Client: The target is an FHA domain-containing protein from Actinomycetes, possibly just one domain of it: MPQQYGSQPRPRGTVPQPPAHSFHPEPARQPSAPPRWQPALTGTGPVAPAKQGPARWVAEIWIDPEWYRSQQAPEQLPSPGQPLVQSLRKQTIVIGRTSASGRPDLDCISDTGVSRRQAVLTTDGIRWFVEDLGSSNGTYIGQVDRPLPTEPISGRIELGPHDRIYVGSWTRIVVRPALMQEADL

The starting design is a 71-residue minibinder: GPLTPEETQAYMKEFFKSFRKRFAKLAGVKEEDLKELKPEDFGFNLKGKTKDEVFQYVYEKLTRFYILQIQ

Where does it sit?

Consultant: Its second helix lies across target strands bearing Trp62, Arg164 and Arg172, and its first helix reaches target Leu179 and Gln181. All structures here are computed, and each effect on binding is a judgment from a modelled interface, not a measurement.

Client: What about Gly48Leu, in a binder loop, with Ile70Trp in the second helix? Neither original residue keeps steady contact with the target.

Consultant: The pair is predicted to impair binding. Neither replacement finds a partner, the pose shifts, and binder Arg64 loses a hydrogen bond to the backbone of target His162. The added bulk may disturb the fit indirectly.

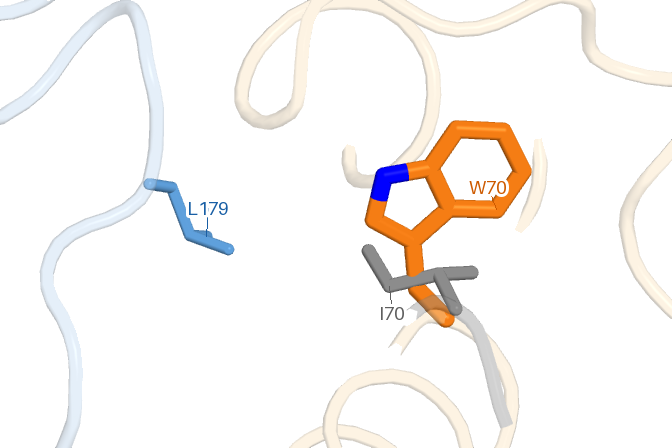
Ile70Trp near target Leu179, with the old side chain gray, the new one orange and target residues blue. The close-ups each come from a single predicted structure, whose polar contacts are dashed; the discussion ignores those that don't recur across predictions.

Client: And Arg22Glu with Lys47Thr? Arg22, in the first helix, rests on target Pro11, while loop residue Lys47 has no regular partner.

Consultant: Predicted binding is essentially unchanged, so the start remains the running best. The pose differs and neither new residue makes lasting contact, suggesting that the Pro11 contact is dispensable.

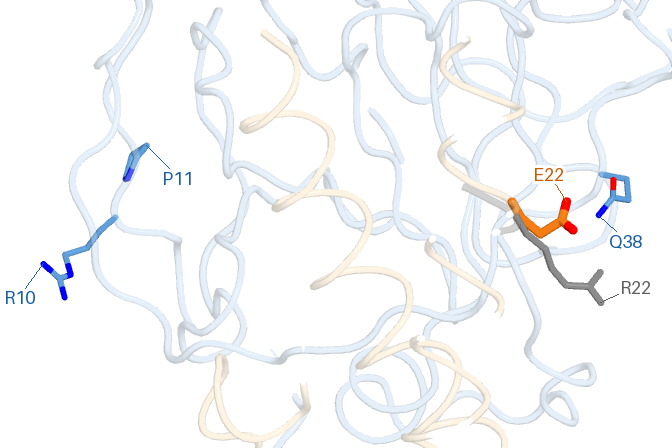
Arg22Glu with target Arg10, Pro11 and Gln38.

Client: Take Ala27Phe with Ile67Trp. Ala27, in the first helix, grazes target Leu179 and Met180. Ile67, in the second, nestles against target Trp37, Arg176, Pro177 and Leu179.

Consultant: This is predicted to impair binding severely, leaving no reliable pose. Both swaps put large rings close to the target, so either could cause crowding.

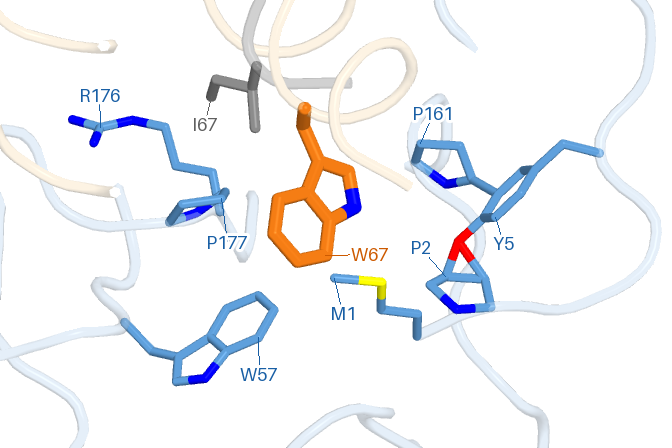
Ile67Trp with target residues including Pro161, Arg176 and Pro177.

Client: How about Ala27Lys with Glu53Tyr? Glu53, in the second helix, lies against target Pro65 and forms a salt bridge with target Arg69.

Consultant: The prediction is sharply impaired binding, with no dependable placement. Tyrosine cannot make that salt bridge, and lysine may be too long for position 27, but their effects can't be separated.

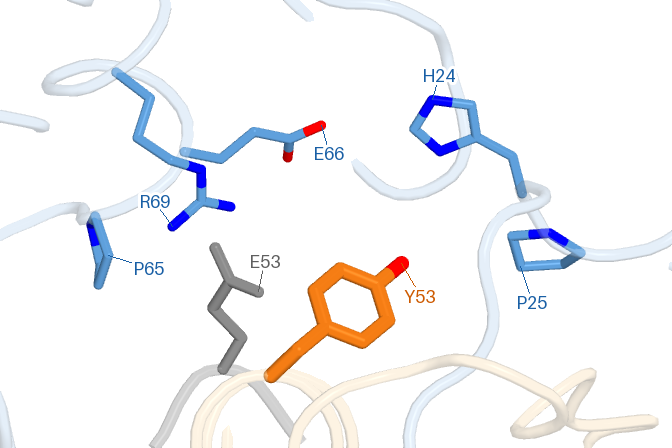
Glu53Tyr laid onto the earlier pose, with target Pro65, Glu66 and Arg69.

Client: Suppose that same Glu53 becomes Asp, alongside Glu14Asp at a first-helix position with no steady contact?

Consultant: That design is predicted to impair binding. Asp53 still pairs with target Arg69 but leaves Pro65, and in the shifted pose binder Arg64 loses its bond to target His162. Glutamate's extra reach may matter, though aspartate is also a poorer helix former at both positions.

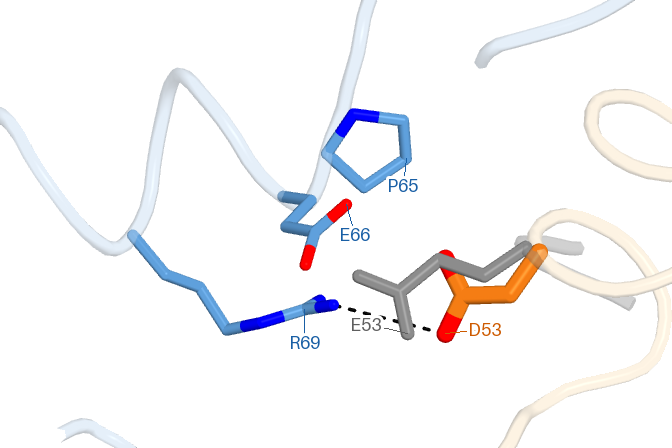
Glu53Asp with target Pro65, Glu66 and Arg69.

Client: What of Leu46Asp with Glu60Arg? Leu46 is a loop residue without a steady partner. Binder Glu60, in the second helix, meets target Trp62 and Val144 and forms salt bridges with target Arg164 and Arg172.

Consultant: The swaps are predicted to impair binding greatly, and no trustworthy pose emerges. A positive charge facing two arginines is the likely problem, although losing Leu46 could also unsettle the binder's fold.

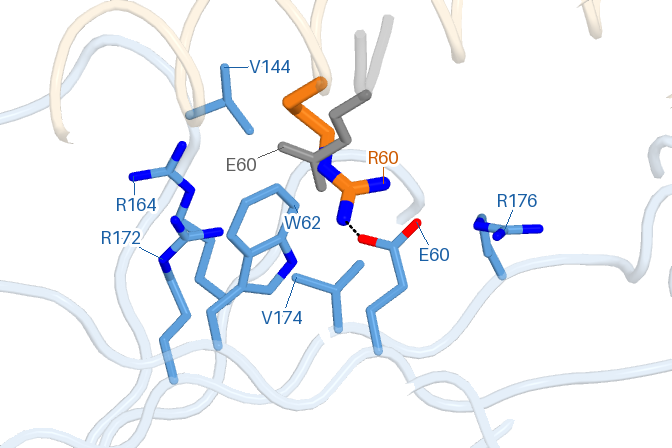
Glu60Arg with target Trp62, Val144, Arg164 and Arg172.

Client: And Pro2Val, Gly43Pro and Asp52Glu? The first two are loop positions without stable contacts, while Asp52, in the second helix, leans on target Pro80.

Consultant: Together they are predicted to improve binding, and this becomes the running best. The pose shifts, Pro43 brushes target Asp145, and Glu52 only skims target Pro80. Those contacts don't explain the gain, though proline might stiffen the loop and glutamate steady the helix.

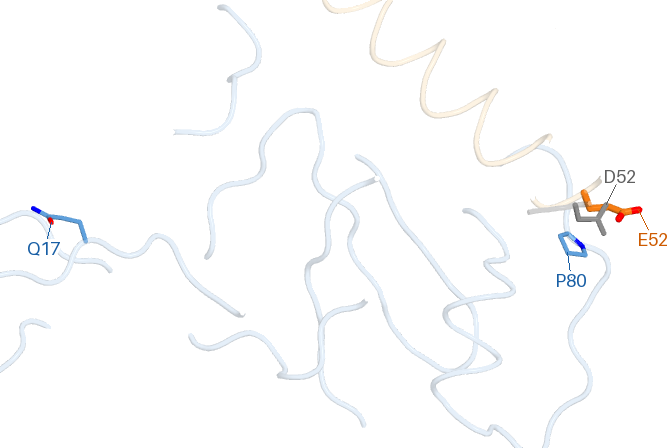
Asp52Glu with target Gln17 and Pro80.

Client: From there, what about Glu53Arg with Arg64His? Glu53 still meets target Pro65 and Arg69. Arg64, in the second helix, hydrogen-bonds to the backbone of target Pro161 and touches Val174.

Consultant: Here the swaps are predicted to impair binding. Arg53 keeps Pro65 and pairs with target Glu66, but sits near the like-charged Arg69. His64 packs and hydrogen-bonds with target His162, while binder Tyr57 loses its bond to target Asp145. The new pairings apparently don't repay those costs.

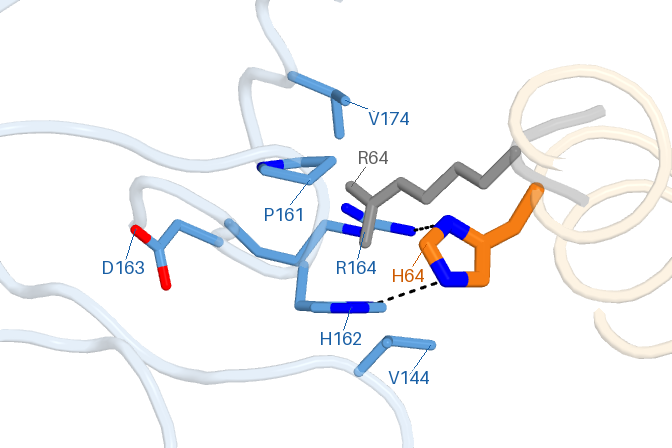
Arg64His with target Pro161, His162, Arg164 and Val174.

Client: How do Val29Arg and Phe44Leu fare? Both are loop positions with no persistent target contact.

Consultant: They are predicted to improve binding and are carried forward. Neither new side chain engages the target steadily, but binder Tyr59 now also touches target Gln82. Any benefit is probably indirect, perhaps through how the loop supports the helices.

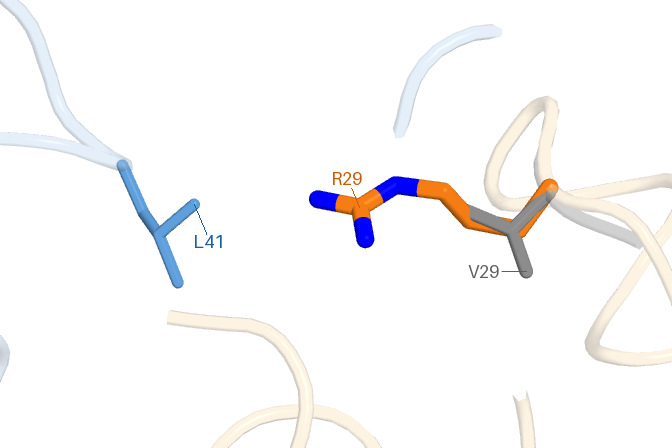
Val29Arg with target Leu41.

Client: Consider Phe23Leu with Ala27Arg, both in the first helix. Phe23 presses on target Leu179, and Ala27 lightly touches Leu179 and Met180.

Consultant: Binding is predicted to be badly impaired, with no credible pose. Three larger residues at 27 have now fared this way, which suggests limited room. Each came with another swap, however, and here the loss of the Phe23 ring may contribute.

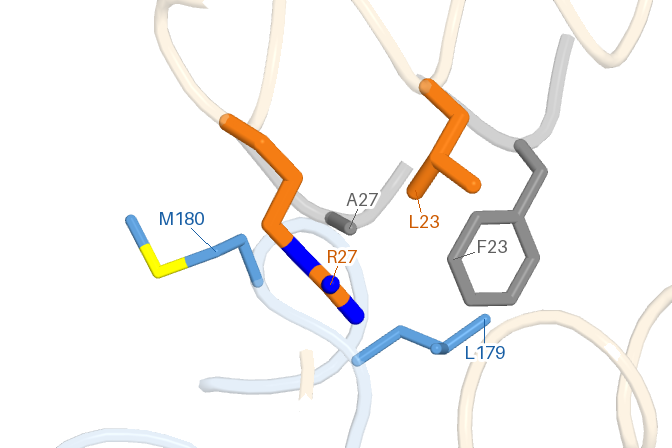
Phe23Leu and Ala27Arg with target Leu179 and Met180.

Client: And Lys61Arg with Gln71Leu? Lys61, in the second helix, touches target Val144 and forms a salt bridge with Asp145. Gln71, at the binder's end, contacts target Trp37, Gln38 and Leu41 and hydrogen-bonds to the Gln38 backbone.

Consultant: This combination is predicted to impair binding. Arg61 keeps both partners but lies near positively charged target Arg164. Leu71 meets target Trp37 and Pro39 without the hydrogen bond. Binder Arg64 gains contacts, but Tyr57 loses target Val144 and Asp145. Repulsion and lost hydrogen bonds plausibly outweigh the gains.

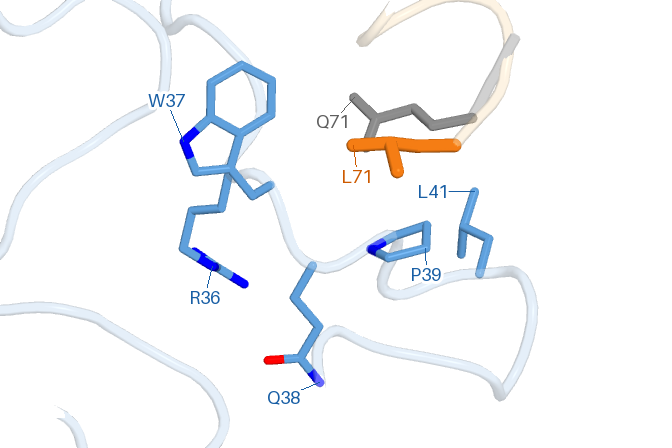
Gln71Leu with target Trp37, Gln38, Pro39 and Leu41.

Client: What happens with Gly28Tyr, Leu68Ile and Gln71Lys? Loop residue Gly28 grazes target Met180, second-helix Leu68 rests on target Trp37 and Pro161, and Gln71 has the contacts just described.

Consultant: A large impairment of binding is predicted. Tyr28 settles on target Met180, but Ile68 merely brushes target His162 and Lys71 moves to target Pro177. Both leave Trp37, which may loosen this end, and replacing glycine could strain the loop.

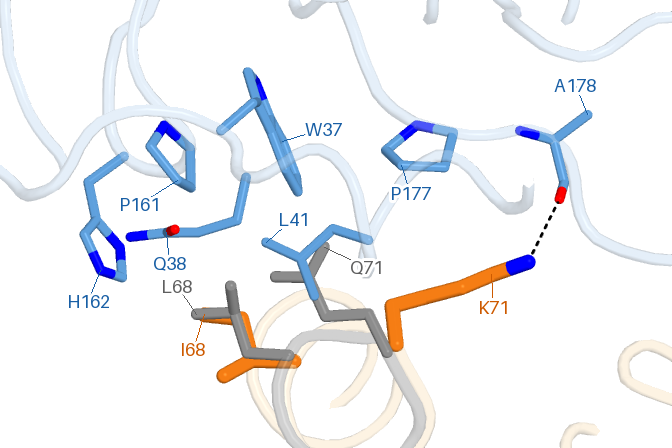
Gln71Lys and Leu68Ile with target Trp37, Gln38, Pro161, His162 and Pro177.

Client: Then Ile67Met with Gln71Tyr? Ile67 still sits among target Trp37, Arg176, Pro177 and Leu179, and Gln71 against Trp37, Gln38 and Leu41.

Consultant: These are predicted to impair binding. Met67 retains all four partners. Tyr71 touches target Trp37 and Pro177 and hydrogen-bonds to the backbone at Gln38 and Ala178. The contacts offer no clear explanation, though flexible methionine may fit less snugly.

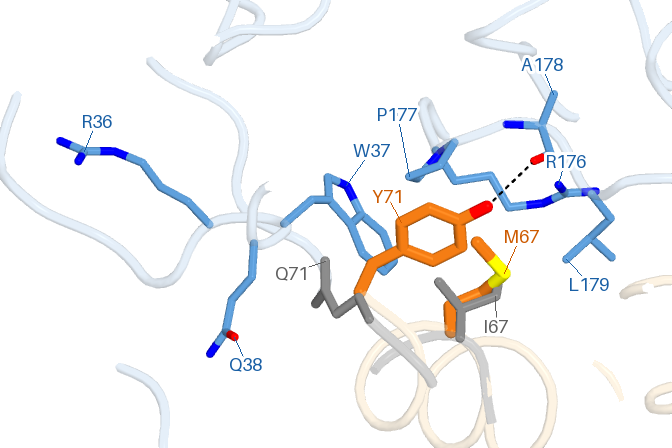
Gln71Tyr and Ile67Met with target Trp37, Gln38, Arg176, Pro177, Ala178 and Leu179.

Client: What about Glu53Gln with Glu60Lys? These binder glutamates pair with target Arg69 and with Arg164 and Arg172, respectively.

Consultant: They are predicted to impair binding drastically, and the binder finds no convincing position. One negative charge is removed and the other reversed. As with Glu60Arg, repulsion from the arginine pair is a likely cause, but neither design isolates it.

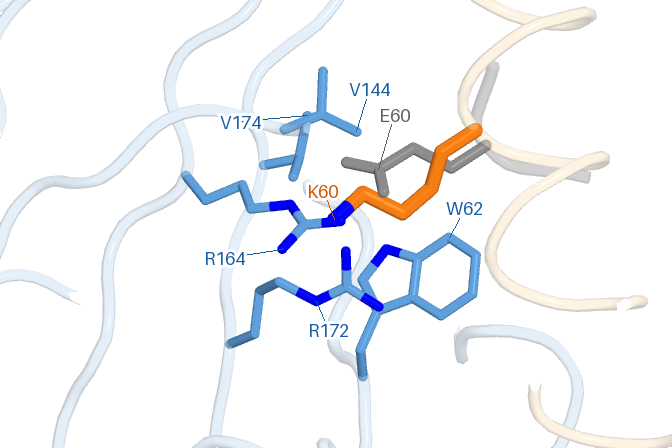
Glu60Lys laid onto the earlier pose, with target Trp62, Arg164 and Arg172.

Client: And Lys25Arg, Arg64Tyr and Ile67Phe? First-helix Lys25 skims target Gln181, Arg64 meets target Pro161 and Val174, and Ile67 has its same four partners.

Consultant: Predicted binding is heavily impaired. Arg25 still just skims Gln181, Tyr64 lies on target His162 without the backbone bond, and Phe67 loses target Trp37. Binder Tyr57 and Glu60 both leave target Val144, and Glu60 also leaves Trp62, so the rings may be levering the helix away.

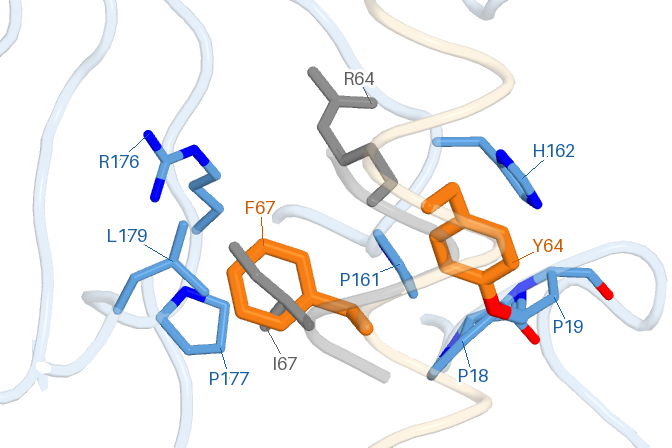
Arg64Tyr and Ile67Phe with target Pro161, His162, Arg176, Pro177 and Leu179.

Client: How about Tyr59Leu with Ile70Leu, both in the second helix? Tyr59 lies against target Trp62, Gln82 and Pro83, while Ile70 hardly reaches target Leu41.

Consultant: The pair is predicted to improve binding and becomes the running best. Leu59 contacts target Trp37, Trp62 and Gln82, while Leu70 has no steady partner. The pose shifts: binder Tyr11 gains target Pro34 and Pro35, and binder Phe19 gains Trp37. Meanwhile Arg64 loses its bond to target Pro161, and Ile67 leaves Trp37 and Leu179. The smaller leucine may make room for the Trp37 loop, though neither swap appears alone.

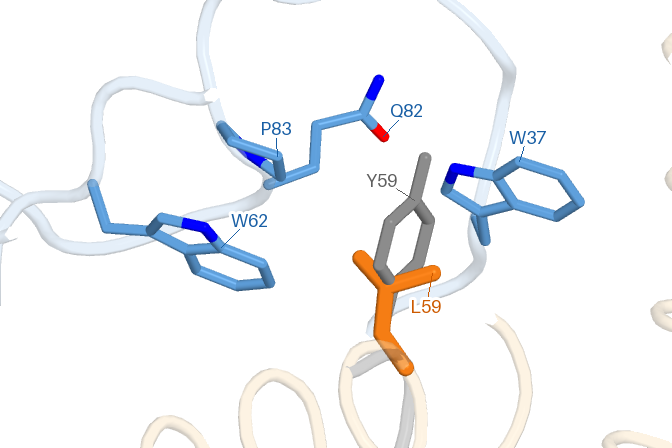
Tyr59Leu, with the old binder laid onto the new pose, beside target Trp37, Trp62, Gln82 and Pro83.

Client: Which design is best overall?

Consultant: That one, carrying Pro2Val, Val29Arg, Gly43Pro, Phe44Leu, Asp52Glu, Tyr59Leu and Ile70Leu. Its interface is confidently modelled, and it is predicted to bind far better than the start: GVLTPEETQAYMKEFFKSFRKRFAKLAGRKEEDLKELKPEDFPLNLKGKTKEEVFQYVLEKLTRFYILQLQ

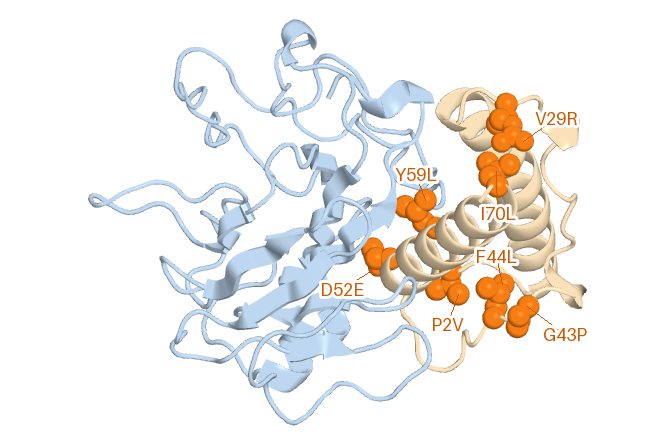
The final complex, target pale blue and binder pale orange, with side chains that differ from the start as orange spheres.

Client: So what does this target want from a binder?

Consultant: The predictions favor matched charges along the second helix: binder Glu60 facing target Arg164 and Arg172, Glu53 reaching target Arg69 and Pro65, and Lys61 with Tyr57 at target Asp145. Binder Gln56 adds hydrogen bonds to the target backbone at Ile63 and Gly81.

They also favor hydrophobic packing around target Trp37, supplied by binder Phe19, Phe23, Leu26, Phe55 and Leu59. Leu59 also meets target Trp62, Phe23 and Leu26 cover target Leu179, and Ile67 rests on target Arg176 and Pro177.

They disfavor positive charge at binder 60, replacing Glu53, large residues at 27, and rings at 64 or 67. Because the swaps came in groups, these are inferred preferences for individual positions.